# Nanobody recognition of GspG from Oceanidesulfovibrio indonesiensis

The target was the type II secretion system protein GspG C-terminal domain-containing protein of Oceanidesulfovibrio indonesiensis.

Target sequence: MMQSFVTKLLALGLSLGLIAGNAEDIERFYHEVTAQTLYVVSAMDMRNIGMMLDYEYVRTGRYPDKSRFEDWMRKTFKENQSRELALDVWGTPWEYSTSAKGKTFRLVSAGPDTLHGTDDDLVYTGP

Starting nanobody, numbered sequentially: QVQLVESGGGVVQPGRSLRLSCAASGSTFGIVNMGWYRQAPGKQRELVASISIADGRTNYADSVKGRFTISRDNSKNTMYLQMNSLKPEDTAVYYCYALQLSYDSAGNPSVYAYWGQGTQVTVSS

Computed backbone of the complex, before any changes:
């Protein structure tokens, strides 16, 4: 099986940086690419959570209450062993709310600063 | 796979200090974040402190700001939580965690969480 394309690109970047003679620049490049990739994973995770919330809505007529969200997450994603979807990719619990009738939801990641209510919050709403 | 081993928990009097350690081993490439959660009996677990591997940025729960300090050693495989001015409300099981970015064979990224076994901290007079 072919090695992943991303792994090969990272190896190439490391090799080119060594030729240029600055290990600190290679490390900075790696961390910048990694930071952007975390946003991609966050978007994928939030979309997956949103799709399962929509499935729950279709099944029951409402989104889970805020008080039941953490338990719902554990039950819904229990087979994602080391993927801890109760936390965003930066290690912070999601902020989750619904409208009073359970007909809309709001899912918020605190983002890289791990502080809710700041400029780097990531918001996903539904339906 | 990442293995996390915690140490440094115990029983101390209020006002005293403890230092928790978390040693990471195994396939540690790609760890992007490490930190500590705690869980007291009958309560939800809460984030205590975290550190970003890329830039060293730290974050703390309001309840521990100014008293607790998270840090990493030069090896970047061991993380510490210095806990000063301990209070009875700090009593909990403390869990270290690590978040690792990895790619599958098709190049799809995912973030995986790894947890230590937990170490008991008890602050009692």
């Amino acid at each position: 099986m072919m090695q992943s394309f991303v792994t090969k690109l990272l190896a190439l970047g490391l090799s080119l940086g060594l030729i240029a003679g600055n290990a600190e620049d290679i490390e900075r490049f790696y961390h910048e690419v990694t930071a952007q990739t975390l946003y991609v994973v966050s978007a994928m995770d939030m979309r997956n959570i949103g799709m399962m919330l929509d499935y729950e809505y279709v099944r029951t007529g409402r989104y889970p209450d805020k008080s039941r969200f953490e338990d719902w997450m554990r039950k819904t994603f229990k087979e994602n062993q080391s993927r801890e979807l109760a936390l965003d990719v930066w290690g912070t619990p999601w902020e989750y709310s619904t409208s009073a009738k359970g007909k809309t939801f709001r899912l918020v990641s605190a983002g890289p600063d791990t502080l809710h209510g700041t400029d780097d919050d990531l918001v996903y709403t539904g339906p | 796979q990442v293995q996390l081993v915690e140490s440094g928990g115990g029983v101390v009097q209020p006002g005293r200090s403890l230092r928790l350690s978390c040693a990471a081993s195994g396939s540690t490439f790609g760890i992007v974040n490490m930190g500590w959660y705690r869980q007291a009996p009958g309560k939800q677990r809460e984030l205590v402190a975290s550190i970003s591997i890329a830039d060293g940025r730290t974050n703390y729960a309001d309840s521990v700001k100014g008293r607790f300090t998270i840090s990493r050693d030069n090896s970047k495989n061991t993380m510490y939580l210095q806990m000063n001015s301990l209070k009875p409300e700090d009593t909990a099981v403390y869990y270290c965690y690590a978040l690792q970015l990895s790619y599958d064979s098709a190049g799809n990224p995912s973030v995986y969480a790894y947890w230590g076994q937990g170490t008991q901290v008890t602050v009692s007079s």

All structures and binding effects here were predicted by a model, and experiments might show otherwise.

## Trial 1: L99E and L101I

In the binder's CDR3, Leu99 rested against target Val89 and Trp90, and Leu101 against target Thr37 and Leu38. Together, L99E and L101I brought a large predicted loss. No reliable binding geometry emerged. Burying a carboxylate against nonpolar side chains was probably costly, although Ile101 may have contributed.

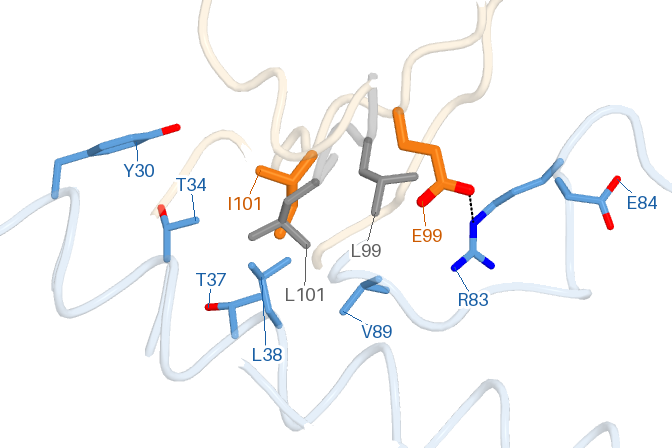
L99E and L101I near target Leu38 and Val89, with old side chains gray, new ones orange and target residues blue. Here and below, any dashes link polar atoms that lie close in one sampled model; the text counts only contacts that most of the models share.

## Trial 2: Y103L and S105F

Both mutations lay in CDR3, where Tyr103 leaned on target Thr37 and Ser105 had no stable partner. The variant was a poorer predicted binder. Neither new side chain held on to the target, suggesting that a useful aromatic contact had gone without replacement.

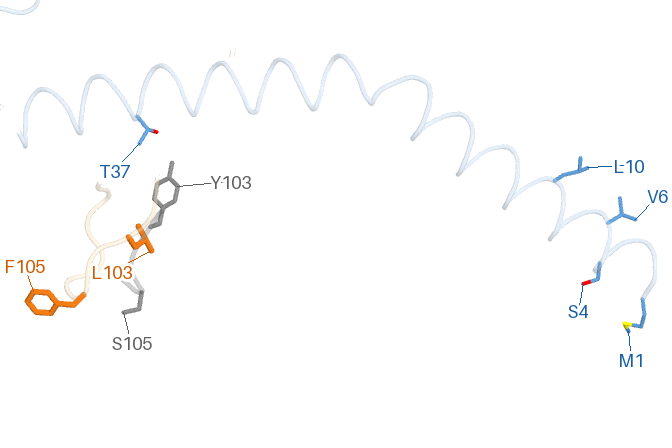
Y103L and S105F with target Val6, Leu10 and Thr37.

## Trial 3: V32W, D104T and V111D

Val32 in CDR1 touched target Leu38. In CDR3, Asp104 made no lasting contact, while Val111 met target Val41 and Val89. A large predicted loss followed these mutations, and the complex could not be modelled with confidence. Aspartate between two valines or an oversized tryptophan could have been responsible.

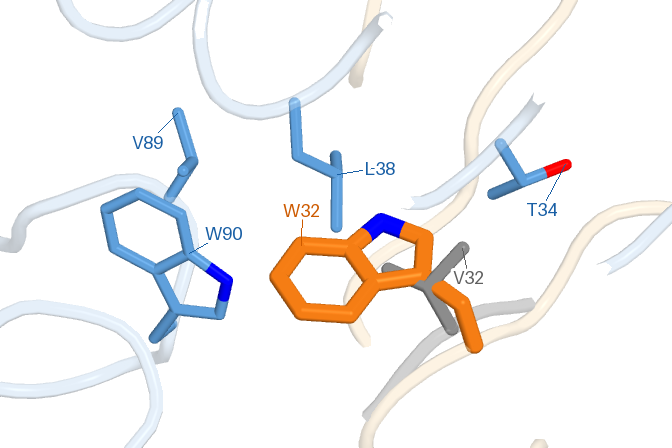
V32W with target Thr34, Leu38, Val89 and Trp90.

## Trial 4: F29L, V32Y and S110D

In CDR1, Phe29 lay against target Tyr30 and Val32 against target Leu38. Ser110 in CDR3 hydrogen-bonded to target Arg83. The combination was a better predicted binder and became the baseline.

Tyr32 kept the Leu38 contact and added a hydrogen bond to the target's Val89 backbone. Asp110 formed a salt bridge with Arg83, though it also approached the like-charged target Asp45. These polar bonds plausibly outweighed lost packing, including Leu29's retreat from Tyr30, but no single mutation could be credited.

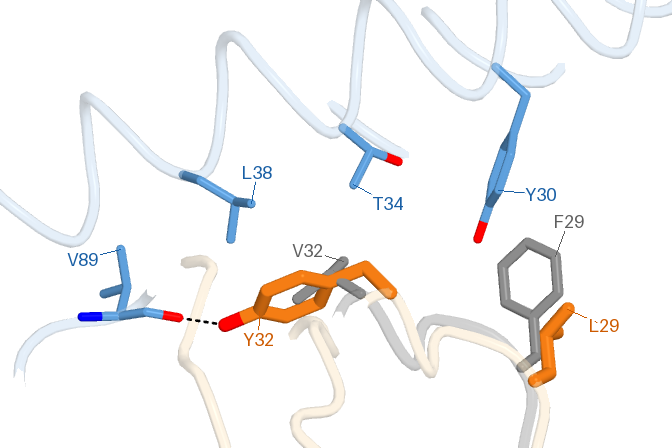
V32Y and F29L with target Tyr30, Leu38 and Val89.

## Trial 5: G30D, S105R and A106G

Gly30 in CDR1 grazed target Tyr30. In CDR3, Ser105 had no regular partner and Ala106 brushed target Ser4. The triple mutant was a much poorer predicted binder, with no dependable placement. Such sparse contacts did not explain the result; altered loop conformations were one possibility.

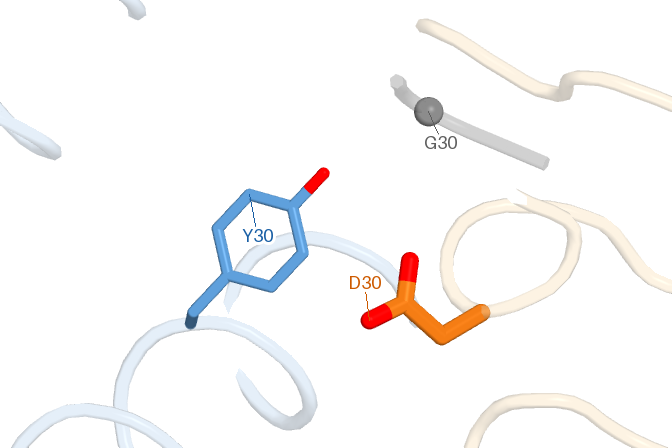
G30D beside target Tyr30.

## Trial 6: G107F and Y114R

These CDR3 mutations replaced Gly107, which just reached target Ser4, and Tyr114, which made no persistent target contact. The predicted loss was large, and the binding mode became uncertain. Contacts offered no explanation, though glycine can permit turns that phenylalanine disfavors.

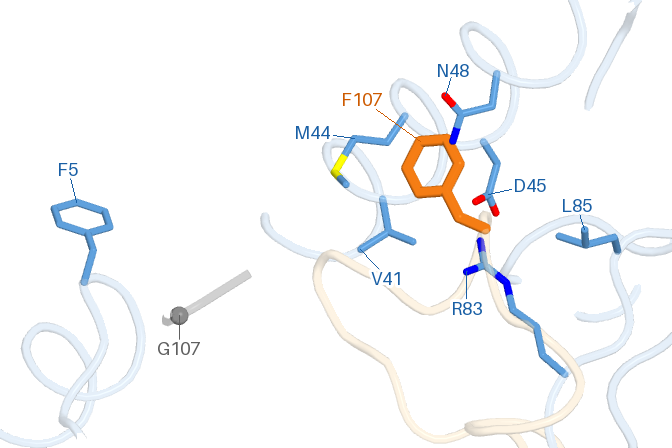
G107F with target Phe5, Val41, Met44 and Arg83.

## Trial 7: L29F and A113D

Leu29 in CDR1 skimmed target Tyr30. Ala113 in CDR3 touched target Arg83 and shared a backbone hydrogen bond with target Ser82. The pair gave a predicted gain and was carried into the baseline.

The restored Phe29 contacted target Thr7, Leu10, Ala11, Leu14 and Tyr30. Binder Asp113 kept alanine's contacts and added a hydrogen bond to the backbone of target Glu84, despite their like charges. Elsewhere, binder Asn59 bonded to the backbone of the target's own Asp113. Either aromatic packing or the added bonds could have helped.

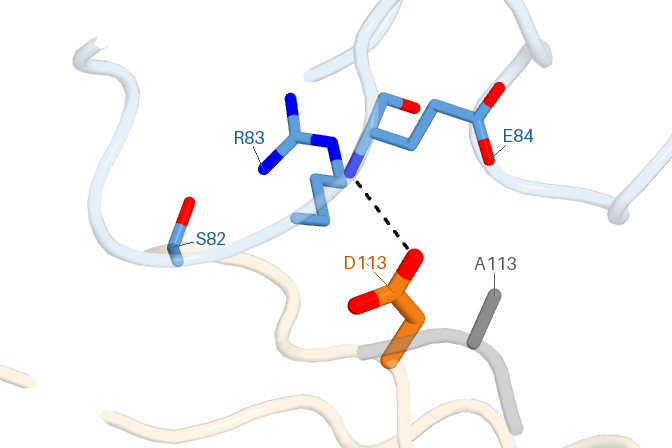
A113D with target Ser82, Arg83 and Glu84.

## Trial 8: D110T, V111I and D113L

This CDR3 stretch lay along the target's Ser82–Glu84 loop. Asp110 bonded to Ser82 and Arg83, Val111 made backbone bonds to both while touching Arg83 and target Val89, and Asp113 bonded to the backbones of Ser82 and Glu84. Mutating all three produced a predicted loss.

Ile111 additionally reached target Leu38 and Val41, but Thr110 gave up the salt bridge and Leu113 the Glu84 hydrogen bond. Extra nonpolar packing apparently did not repay the missing polar interactions.

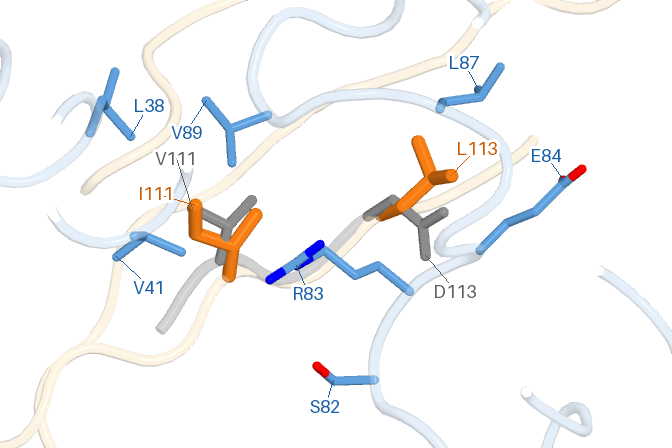
V111I and D113L with target Val41, Ser82, Arg83 and Glu84.

## Trial 9: S50P

Ser50 in CDR2 made only glancing contact with target Thr114. With proline there, the nanobody was a better predicted binder, and this became the baseline. Pro50 settled against Thr114, and binder Asn59 gained contact with target Leu115. The compact, rigid ring probably fitted this target loop more closely than serine's hydroxyl had.

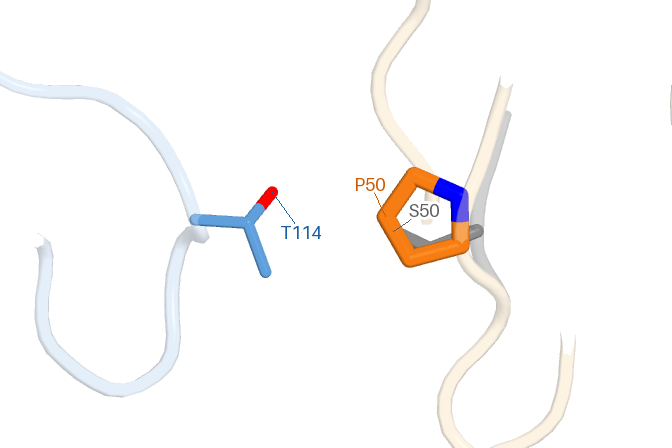
S50P beside target Thr114.

## Trial 10: F29W, N33A and Y112E

In CDR1, Phe29 contacted target Tyr30 and Asn33 brushed target Trp90; Tyr112 in CDR3 rested on target Ser82. The result was a large predicted loss. Trp29 still met Tyr30, but Ala33 had no stable partner and Glu112 only grazed target Arg83. Binder Arg45, Asn59 and Tyr103 also lost contacts, suggesting a broadly loosened interface.

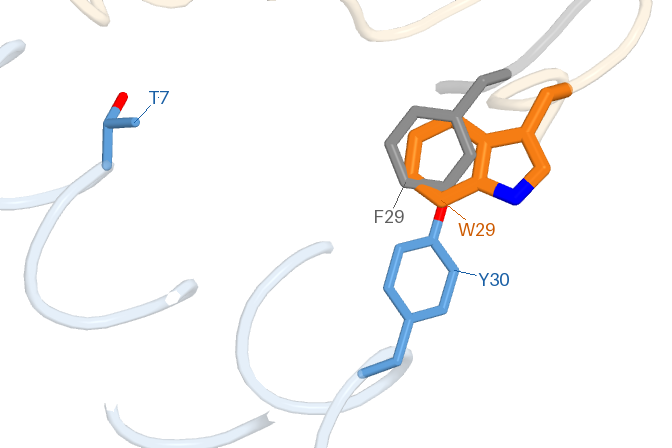
F29W with target Thr7 and Tyr30.

## Trial 11: Y32A, A54S and L99N

Tyr32 in CDR1 covered target Leu38 and Val89 and bonded to the latter's backbone. Ala54 in CDR2 touched target His31, and Leu99 in CDR3 met target Trp90. These substitutions made a much poorer predicted binder that could not be placed reliably. Removing the ring and adding polar groups likely weakened the nonpolar center of the interface.

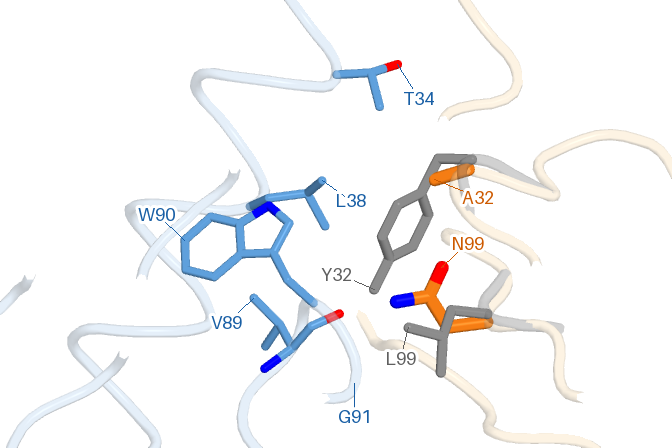
Y32A and L99N with target Leu38, Val89 and Trp90.

## Trial 12: Y32S, R57I and P109L

Besides Tyr32, with its hold on target Leu38 and Val89, this trial altered CDR2's Arg57, bonded to the target's Pro112 backbone, and CDR3's Pro109, lying on target Thr37 and Val41. The predicted loss was large, leaving no trustworthy arrangement. Serine probably could not span tyrosine's reach, and isoleucine lacks arginine's side-chain donors, but the effects were inseparable.

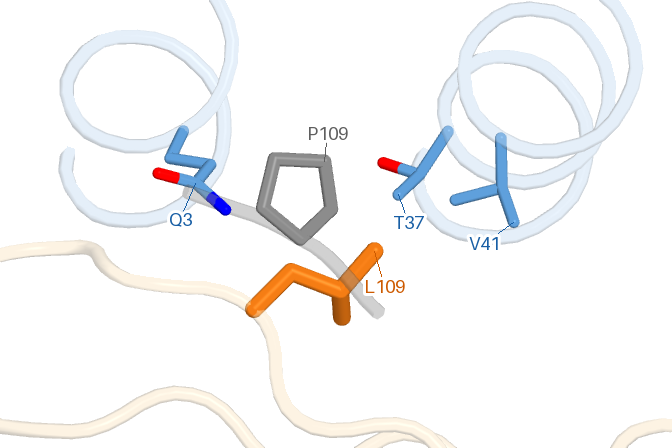
P109L with target Gln3, Thr37 and Val41.

## Trial 13: N33D, Y103D and D113G

Asn33 in CDR1 lightly touched target Trp90. In CDR3, Tyr103 packed against and hydrogen-bonded to target Thr37, while Asp113 engaged target Ser82, Arg83 and Glu84. The mutant was a far poorer predicted binder.

None of the new residues kept a steady contact. The nanobody shifted, and its Tyr37 and Arg45 left target Leu87 while Pro50 left target Thr114. Losing two CDR3 anchors together may have allowed the movement.

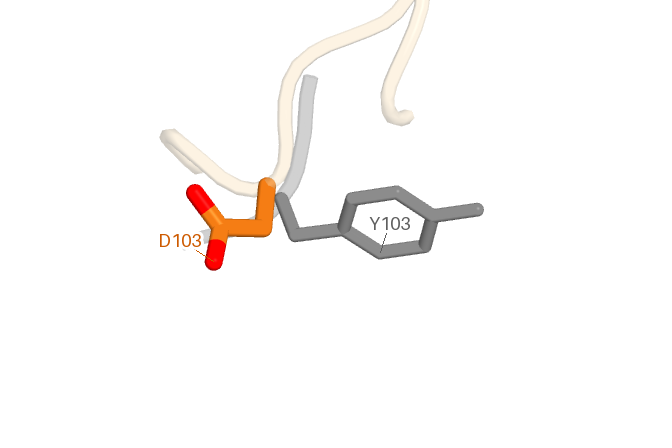
Close-up of the binder's Y103D mutation.

## Trial 14: L99K

Leu99 in CDR3, which lay against target Trp90, was changed alone to lysine. This gave a predicted loss. Lys99 touched target Val89, Trp90 and Gly91, while binder Asp110 lost its bond to target Ser82. Lysine's methylene chain could still pack, but its charge probably suited this nonpolar patch poorly, consistent with the earlier variants carrying glutamate or asparagine here.

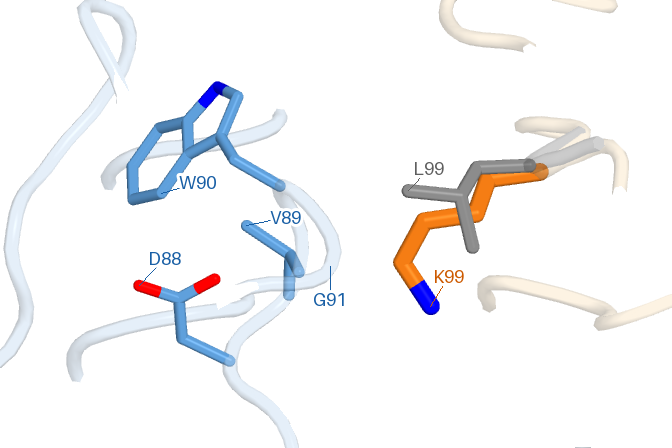
L99K with target Asp88, Val89, Trp90 and Gly91.

## Trial 15: S27M, L101D and Y103N

Ser27 in CDR1 had no consistent partner. In CDR3, Leu101 contacted target Thr34 and Thr37, and Tyr103 both touched and hydrogen-bonded to Thr37. A large predicted loss resulted, with no convincing model of the complex. Shorter polar side chains were probably poor substitutes against this target helix.

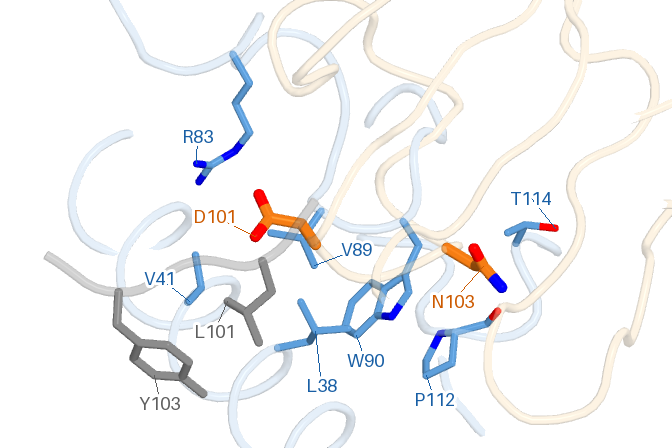
L101D and Y103N with target Leu38, Val41 and Trp90.

## Trial 16: R57W

Arg57 in CDR2 hydrogen-bonded to the backbone of target Pro112. Tryptophan alone made the nanobody a much poorer predicted binder, and its placement became unreliable. The site seemed to favor a long, flexible donor, which neither the indole nor the earlier isoleucine supplied.

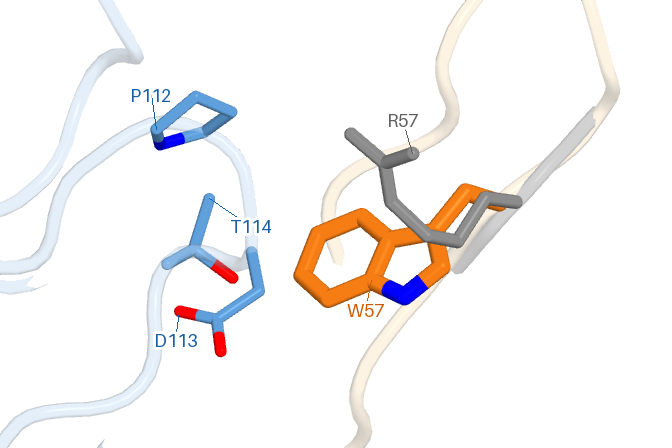
R57W with target Pro112, Asp113 and Thr114.

## Trial 17: N33F, N59Y and P109Y

Asn33 in CDR1 grazed target Trp90. Asn59 in CDR2 bonded to the target's Asp113 backbone and touched its Leu115, while Pro109 in CDR3 sat on target Thr37 and Val41. Introducing aromatics at all three caused a large predicted loss, without a well-defined complex. Crowding was a plausible cause, though its location was unresolved.

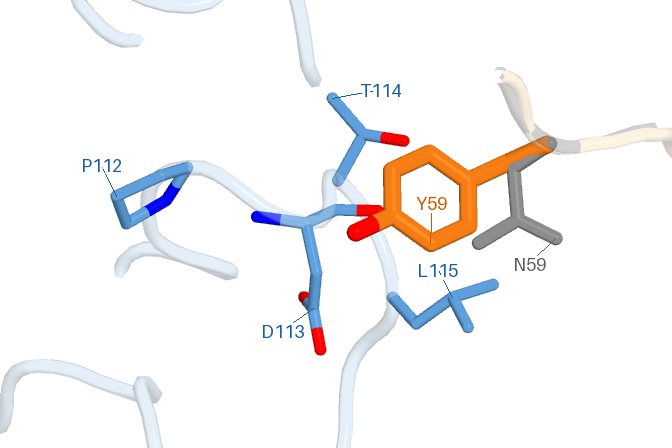
N59Y with target Pro112, Asp113, Thr114 and Leu115.

## What the target wants from a binder

The best design came from trial 9 and carried V32Y, S50P, S110D and A113D, with Phe29 restored. It was a far better predicted binder than the starting nanobody, with a confidently modelled interface.

Final sequence: QVQLVESGGGVVQPGRSLRLSCAASGSTFGIYNMGWYRQAPGKQRELVAPISIADGRTNYADSVKGRFTISRDNSKNTMYLQMNSLKPEDTAVYYCYALQLSYDSAGNPDVYDYWGQGTQVTVSS

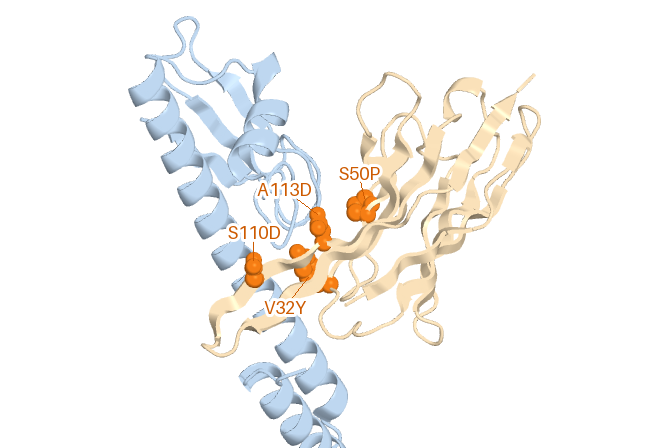
The final complex, with the target pale blue, the binder pale orange and side chains differing from the start as orange spheres.

The predictions favored nonpolar packing at the center: binder Leu99 on target Trp90, and binder Leu101, Tyr103 and Pro109 along the target helix around Thr37. Binder Tyr32 combined a ring on target Leu38 with a hydrogen bond to the target's Val89 backbone. Binder Phe29 met target Tyr30, and framework Tyr37, Arg45 and Trp115 gathered around target Leu87.

At the target's Ser82–Glu84 loop, the favored designs had aspartates at binder positions 110 and 113, for a salt bridge and hydrogen bonds, with Val111 and Tyr112 packing between them. The target's Pro112–Leu115 loop was best served by a compact Pro50 and hydrogen-bonding Arg57 and Asn59 in the binder.

The clearest things to avoid, each tested alone, were lysine at binder position 99 and tryptophan at 57. Combined mutations also argued, less directly, against shrinking Tyr32 or Tyr103, placing acids at nonpolar positions 99, 101 or 111, and replacing loop glycines.